# Ribosome-recycling factor: a design review of a 65-residue minibinder

Target, ribosome-recycling factor: MEKVEMILMESEEKMEKTLSVLKSEYLMIRVGRANPHVLDKVSVDFYGQMTPINQTSNISVQDGKCLVIAPWDKGLLKNIEKAILGSNVGITPTNDGNVIRLVFPDLTEERRIEISKQVRKMAEEGKVAVRNIRRDTLDTLKKMKTAKEITEDEYTDFEKEVNDTTQRSVESVDKLQAEKEKEVMTV

Starting binder: QSPYLSDSPAGRQARRQALLRAIAEFERTGDASELFNTLLLFAAYFDENDPEDREILRRMRAALR

Computed backbone of the complex, before any changes:
């Protein structure tokens, strides 16, 4: 009984890890909104030392579409502009003498379609992963039944519990997919 | 059962190689689709307490930053 409780708990934990990874991967899919984390790898020469621009500047988001980079030392403006141009951010900065602005373009319809397909494929793969965990768990429980470590009636009860956990995990995948697809289709 | 889901040393090595190939492809192309799918499929079977698995996951996270 304690062995089965551990098996069921580990199965649920594996499914929860799959969901956590899916959620994390969806967060990394950019949907055309200003995200200050695109600047995490961009550094500027600050008094002889390459320093991340988020440590030399106040970075804020304006209207969801524009990153505003306000360096504490305006003498850095041209260096920051050059560092962004030389990076893989892919947006041409504007420099007004006080701040650097990065305006994020809206997604094209083609790009939205591509992202939606990616979101759908990721959800399908998440469900495959959950189903594989279910299968692995049931195979383990079936071996215990064959070895008479659990009875046939006990196996039936545990199979139902695994199936219920699987169903809840699949529903959670569907929810994460729906939330991300809504985000992709919103401006 | 898929060889990628086995707890055997061969199964663990197969999962590691699959993820390493997906990381290398992402580094080469900039397209993370295959990397995301590979990680989703095998995430529950990687062990962050295993030094070899942890290093592969660290490399993946670094590549995605």
């Amino acid at each position: 009984m304690e062995k089965v409780e551990m098996i069921l708990m580990e199965s649920e934990e594996k499914m929860e890890k799959t969901l956590s990874v899916l959620k994390s991967e969806y967060l990394m899919i950019r949907v055309g909104r200003a995200n200050p984390h695109v600047l995490d790898k961009v550094s500027v020469d600050f008094y002889g030392q390459m320093t991340p621009i988020n440590q030399t500047s106040n970075i804020s988001v304006q209207d969801g579409k524009c990153l505003v980079i306000a360096p504490w030392d305006k003498g850095l403006l041209k260096n920051i502009e050059k560092a962004i141009l030389g990076s893989n951010v892919g947006i041409t900065p504007t420099n007004d003498g006080n701040v650097i602005r990065l305006v994020f373009p809206d997604l094209t319809e083609e790009r939205r379609i591509e992202i939606s397909k990616q979101v759908r494929k990721m959800a399908e793969e998440g469900k495959v992963a959950v189903r594989n965990i279910r299968r692995d768990t049931l195979d383990t429980l079936k071996k215990m039944k064959t070895a008479k470590e659990i009875t046939e009636d006990e196996y039936t009860d545990f199979e139902k519990e695994v199936n219920d956990t699987t169903q809840r995990s699949v529903e959670s995948v569907d929810k994460l997919q729906a939330e991300k697809e809504k985000e992709v289709m919103t401006v | 059962q898929s060889p990628y889901l086995s707890d055997s040393p061969a199964g663990r090595q197969a999962r590691r190689q699959a993820l390493l190939r997906a990381i290398a492809e992402f580094e080469r192309t900039g397209d993370a689709s295959e990397l995301f799918n590979t990680l989703l499929l095998f995430a529950a079977y990687f062990d962050e307490n295993d030094p070899e698995d942890r290093e592969i996951l660290r490399r993946m996270r670094a590549a995605l930053r």

Every structure and every verdict below was computed; the labels reflect how good the interface was predicted to be, and no experiment stands behind them.

## Step 1: A44G

This step made one substitution in the binder's second helix, A44G. It outperformed the starting design in silico and became the baseline. A44 had packed on the target's K14; G44, with no side chain to offer, made only faint contact with K14, K17 and T18. The neighbouring binder residue A43 also lost a backbone hydrogen bond to K17. On contacts alone this looks like a loss, so they do not explain the gain.

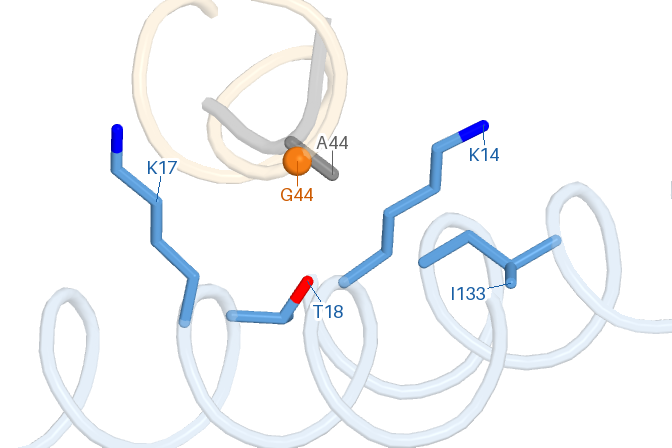
Close-up of A44G with target residues K14, K17, T18 and I133; the old side chain is gray, the new one orange and the target blue. Dashes in these pictures mark polar contacts in a single prediction; the text follows the consensus of the predictions, so the two can differ.

## Step 2: A43V/F46Y

Two substitutions were made together: A43V in helix 2 and F46Y in the loop just after it. The predicted effect was negative, and the baseline stayed as it was. V43 touched the same target residues as A43 had, K17 and V21, and position 46 kept its backbone hydrogen bond to K17. The losses lay elsewhere: binder F36 and L64 both came away from M28, and L40 from M122. Valine's extra bulk may have shifted the helix slightly, but the two substitutions were not separated.

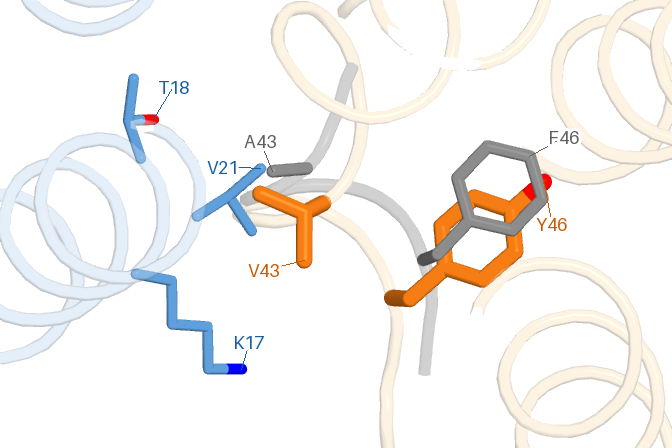
Close-up of A43V/F46Y with target residues K17, T18 and V21.

## Step 3: L5R

Here the loop residue L5, near the binder's N-terminus, was replaced by arginine: L5R. Predicted affinity was higher, and R5 was carried forward. L5 had packed on the target's N132. R5 kept that contact and added a salt bridge with D136, at the price of sitting near the like-charged R135 and of F36 losing its contact with M122. The likely reason is charge: arginine can pair with an acidic residue, and leucine cannot.

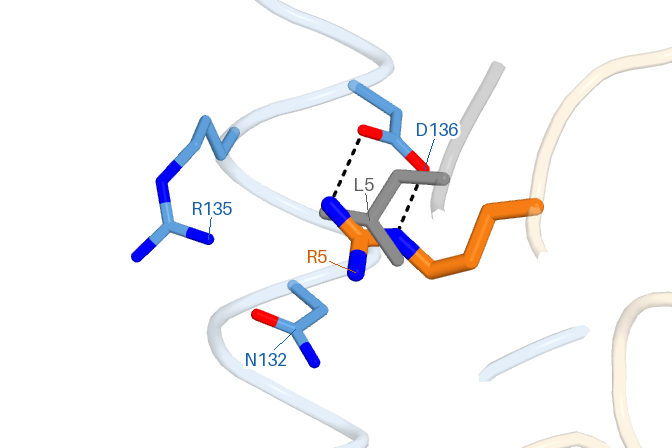
Close-up of L5R with target residues N132, R135 and D136.

## Step 4: R5L/L39I/L40P

Three positions changed at once: R5L returned the loop residue to leucine, while L39I and L40P altered neighbouring positions in helix 2. The result scored far below the baseline in silico and was dropped. In the baseline, R5 held D136, L39 packed on V21, and L40 was buried among T18, V21, L22, E125 and G126. For the variant, the model found no binding arrangement it could trust, so there are no new contacts to compare. Proline tends to break helices, which makes L40P a plausible contributor, though the step cannot isolate it.

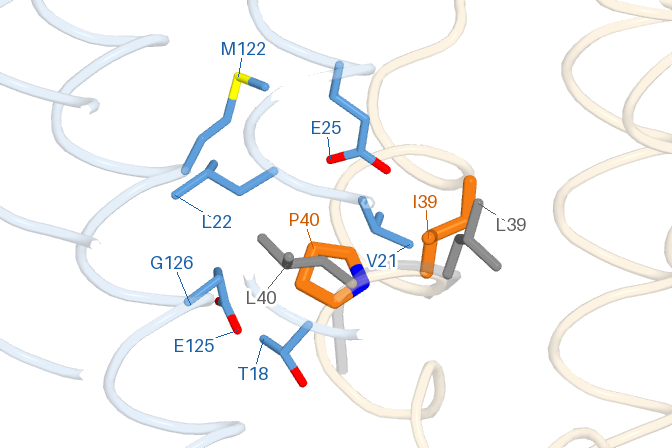
Close-up of L39I/L40P, laid onto the earlier design's pose, with target residues T18, V21, L22, E25, M122, E125 and G126.

## Step 5: L39M/F42L

Both substitutions fell in helix 2: L39M and F42L. Together they were predicted to boost binding, and both were carried forward. M39 packed on V21 just as L39 had, and position 42 had no steady contact with the target before or after. Elsewhere, F46 regained its backbone hydrogen bond to K17, while L40 lost its contact with T18. These small exchanges do not clearly account for the improvement, and neither substitution can claim it alone.

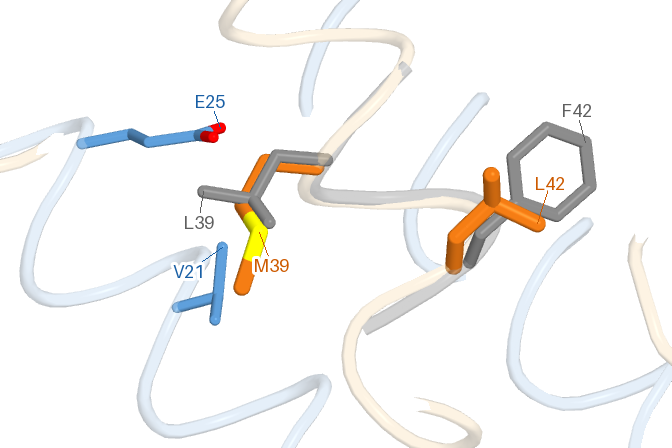
Close-up of L39M/F42L with target residues V21 and E25.

## Step 6: L40H/Y45M

This step paired L40H with Y45M, near the end of the same helix. It underperformed the baseline by a wide margin in silico and was not kept. L40 had packed on V21, L22, E125 and G126; Y45 had packed on K14 and I133 and made a hydrogen bond to D136. With both replaced, the prediction no longer gave a dependable placement. Methionine cannot supply a side-chain hydrogen bond like tyrosine's, and histidine is more polar than leucine, so either change could have hurt.

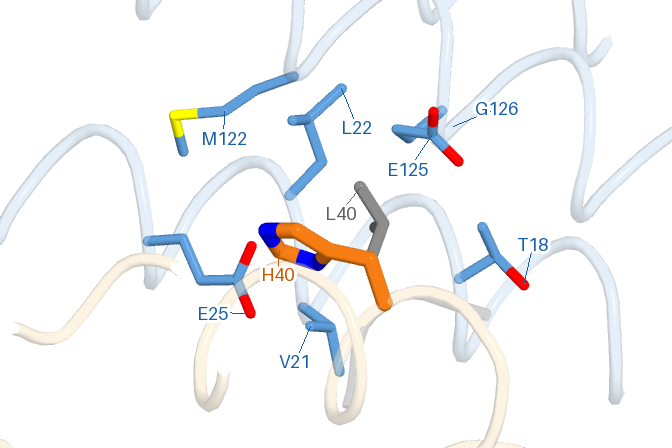
Close-up of L40H, laid onto the earlier design's pose, with target residues T18, V21, L22, E25, M122, E125 and G126.

## Step 7: T38V/M39F

Two adjacent helix 2 positions were substituted, T38V and M39F. Predicted binding was essentially level with the baseline, which was retained. Position 38 had no steady target contact with either side chain. F39 packed on V21, as M39 had, while F46 again lost its backbone hydrogen bond to K17. Since both residues at 39 are hydrophobic, V21 may accept either.

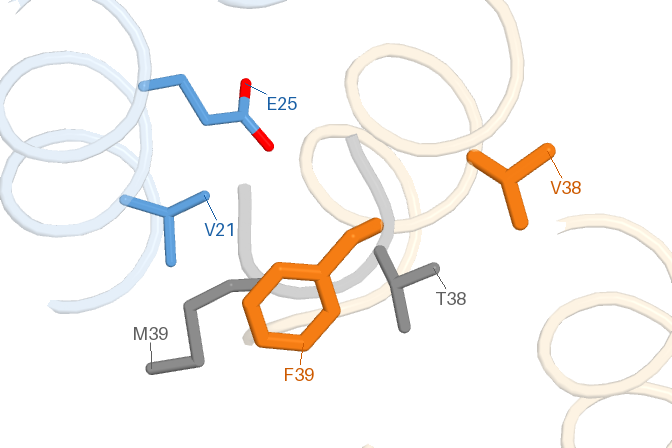
Close-up of T38V/M39F with target residues V21 and E25.

## Step 8: L41S

A single substitution, L41S, was made in helix 2. It was predicted to diminish binding, so L41 stayed. The leucine had packed on the target's V128 and A129; the serine kept only a marginal contact with A129. Serine is smaller and more polar, and probably could not replace the hydrophobic packing that was lost.

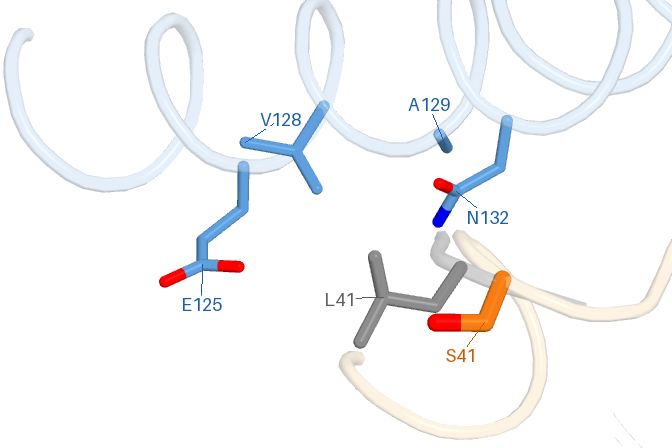
Close-up of L41S with target residues E125, V128, A129 and N132.

## Step 9: R5M/L40N

The loop and the helix were altered together, by R5M and L40N. Predicted affinity was much lower, and the baseline was unchanged. The step gave up R5's salt bridge with D136 and L40's packing on V21, L22, E125 and G126, and the computed complex could not be placed with any confidence. Losing a charge at one position and gaining polarity at the other may both have counted; the step cannot apportion the blame.

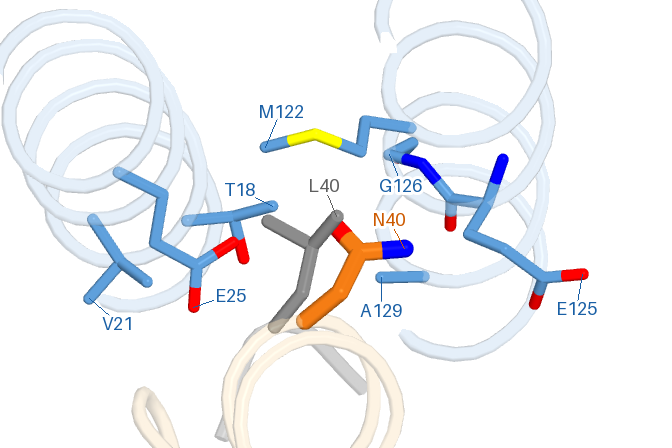
Close-up of L40N, laid onto the earlier design's pose, with target residues T18, V21, E25, M122, E125, G126 and A129.

## Step 10: L40A/R65Q

L40A was combined with R65Q at the binder's last residue. This design scored far below the baseline in silico and was set aside. R65 had no steady contact with the target, whereas L40 packed on V21, L22, E125 and G126. No trustworthy pose emerged for the variant. Suspicion falls mainly on alanine, which is too small to fill leucine's space, although R65Q was never tested separately.

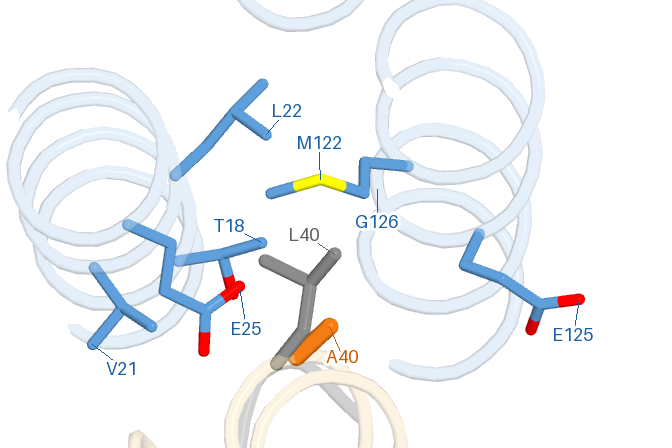
Close-up of L40A, laid onto the earlier design's pose, with target residues T18, V21, L22, E25, M122, E125 and G126.

## Step 11: L40Y/A43K

Two larger side chains entered helix 2 through L40Y and A43K. The predicted effect was strongly negative, and neither was kept. Yet the contacts looked richer: Y40 packed on T18, V21, L22, E125, G126 and A129 and made a hydrogen bond to the backbone of M122, while K43 packed on V21, bonded to S24 and formed a salt bridge with E25. These belonged to a different binding pose, however. Perhaps the added bulk did not fit the original one.

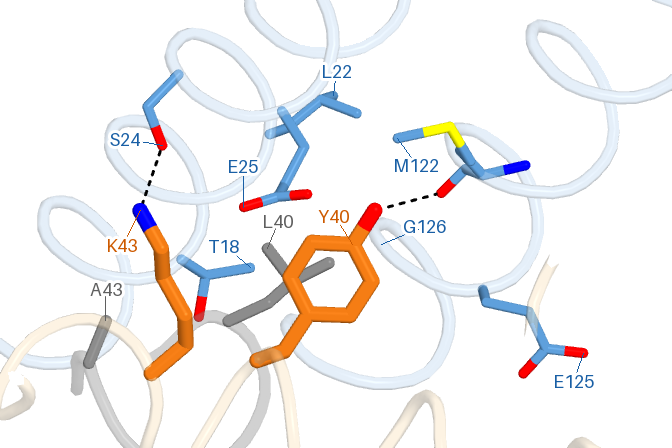
Close-up of L40Y/A43K with target residues T18, L22, S24, E25, M122, E125 and G126.

## Step 12: Q1M/R5N

Both substitutions were in the N-terminal loop: Q1M and R5N. The pair underperformed in silico, leaving the baseline in place. M1 packed on D136, which Q1 had only grazed, and F36 gained a contact with M122. N5, however, lost R5's packing on N132 and met D136 through a hydrogen bond instead of a salt bridge. Asparagine carries no charge, a likely weakness here, though Q1M was not tested apart from it.

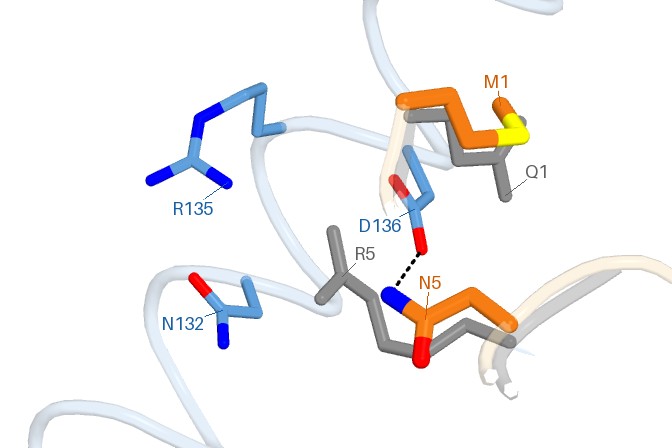
Close-up of Q1M/R5N with target residues N132, R135 and D136.

## Step 13: N37Y

N37Y was made alone, in helix 2. It scored about level with the baseline in silico and was not carried forward. N37 had packed on E125; Y37 reached M122 as well. F36 gained V21, L22 and M122 but lost M28, while L41 lost V128 and A43 lost V21. The larger aromatic ring added contact locally, and the losses nearby may have offset it.

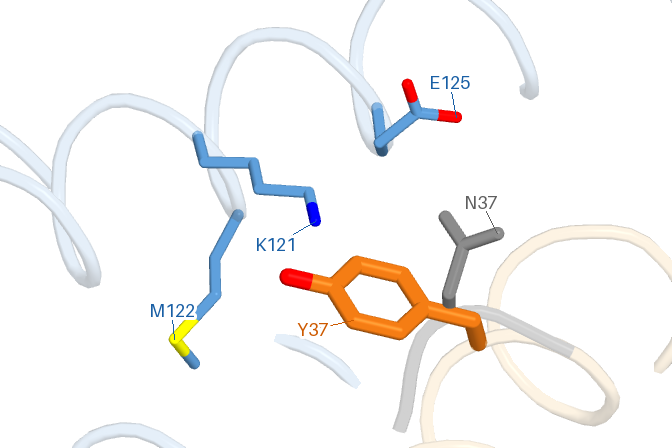
Close-up of N37Y with target residues K121, M122 and E125.

## Step 14: N37Y/A43G/G44A

N37Y returned, now with A43G and G44A, the last restoring the starting design's alanine. The combination was predicted to boost binding, and all three were carried forward. Y37 packed on K121, M122 and E125. G43 gave up A43's contact with V21, while A44 packed on K14 and K17, where G44 had made only slight contact. F36 gained M122, and F46 lost its backbone hydrogen bond to K17. As N37Y alone had been neutral, the gain seems to depend on its partners, but which one mattered is unknown.

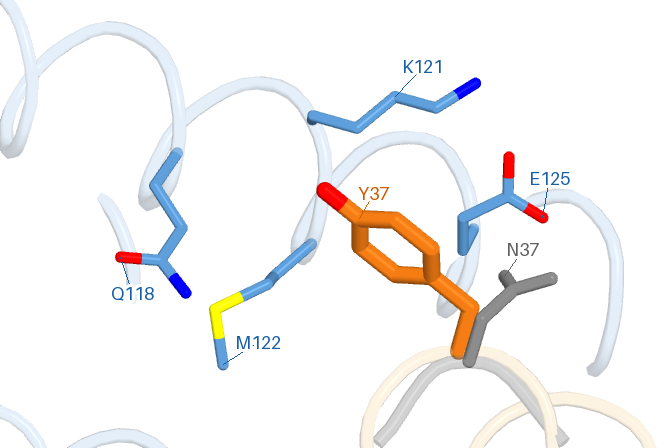
Close-up of N37Y with target residues Q118, K121, M122 and E125.

## Step 15: R5Y

The loop residue changed once more, by R5Y alone. Predicted affinity was far lower, and R5 stayed. Y5 still packed on N132 and added a hydrogen bond to it, but the salt bridge with D136 was gone, as was Q1's contact with D136. Tyrosine's missing positive charge is the likeliest reason.

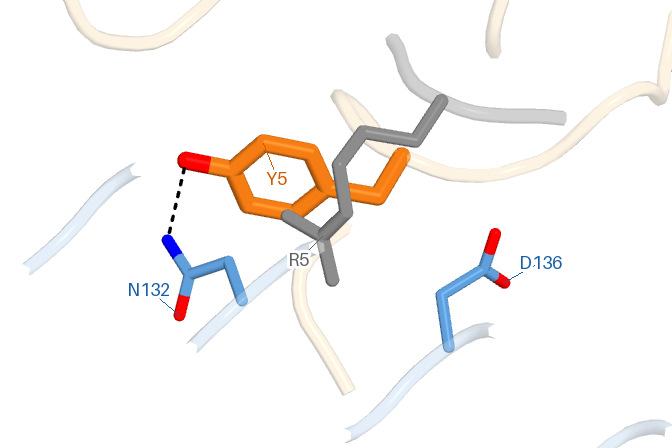
Close-up of R5Y with target residues N132 and D136.

## The final design

The best design overall was the one from step 14, predicted to bind far better than the start. It differs from it by L5R, N37Y, L39M, F42L and A43G.

Final binder: QSPYRSDSPAGRQARRQALLRAIAEFERTGDASELFYTMLLLGAYFDENDPEDREILRRMRAALR

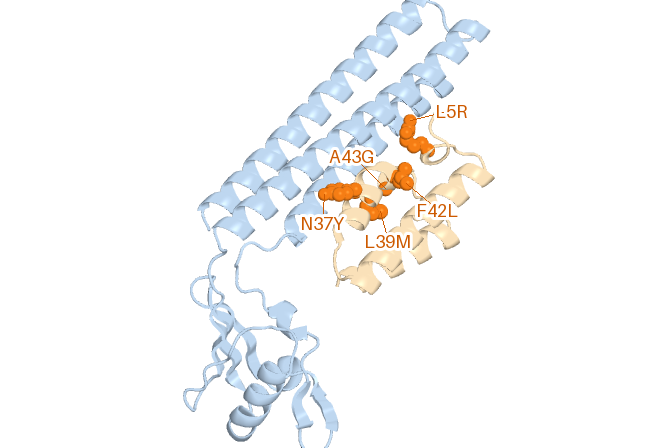
The whole final complex, with the target pale blue, the binder pale orange, and the side chains that differ from the start shown as orange spheres.

## What this target wants from a binder

The predictions favor a hydrophobic helix laid against the target's helices, with a charged anchor beside it. At its centre is L40, among V21, L22, E25, M122 and E125. Proline, histidine, asparagine, alanine and tyrosine all fared far worse there, always alongside another substitution, so leucine is strongly favored but not proven in isolation. L41 should also stay hydrophobic, to cover V128 and A129; serine alone weakened the prediction.

Position 39 needs a hydrophobic side chain against V21, and methionine and phenylalanine scored alike. At 37, tyrosine reaches K121, M122 and E125, but helped only in company.

In the loop, position 5 favors arginine, which pairs with D136. Tyrosine alone was far worse, and leucine gave way to arginine with a gain. Asparagine and methionine also lost, though in combinations.

Position 43 seems to prefer a small residue: valine and lysine appeared in losing pairs, glycine in a winning trio. Position 44 is unsettled, since glycine and alanine each featured in an improvement. Y45, which contacts K14, I133 and D136, is best kept until a substitution there is tested alone.

Above all, avoid polar, undersized or oversized replacements at the central leucine, and avoid giving up the positive charge facing D136. More contacts did not always mean a better prediction.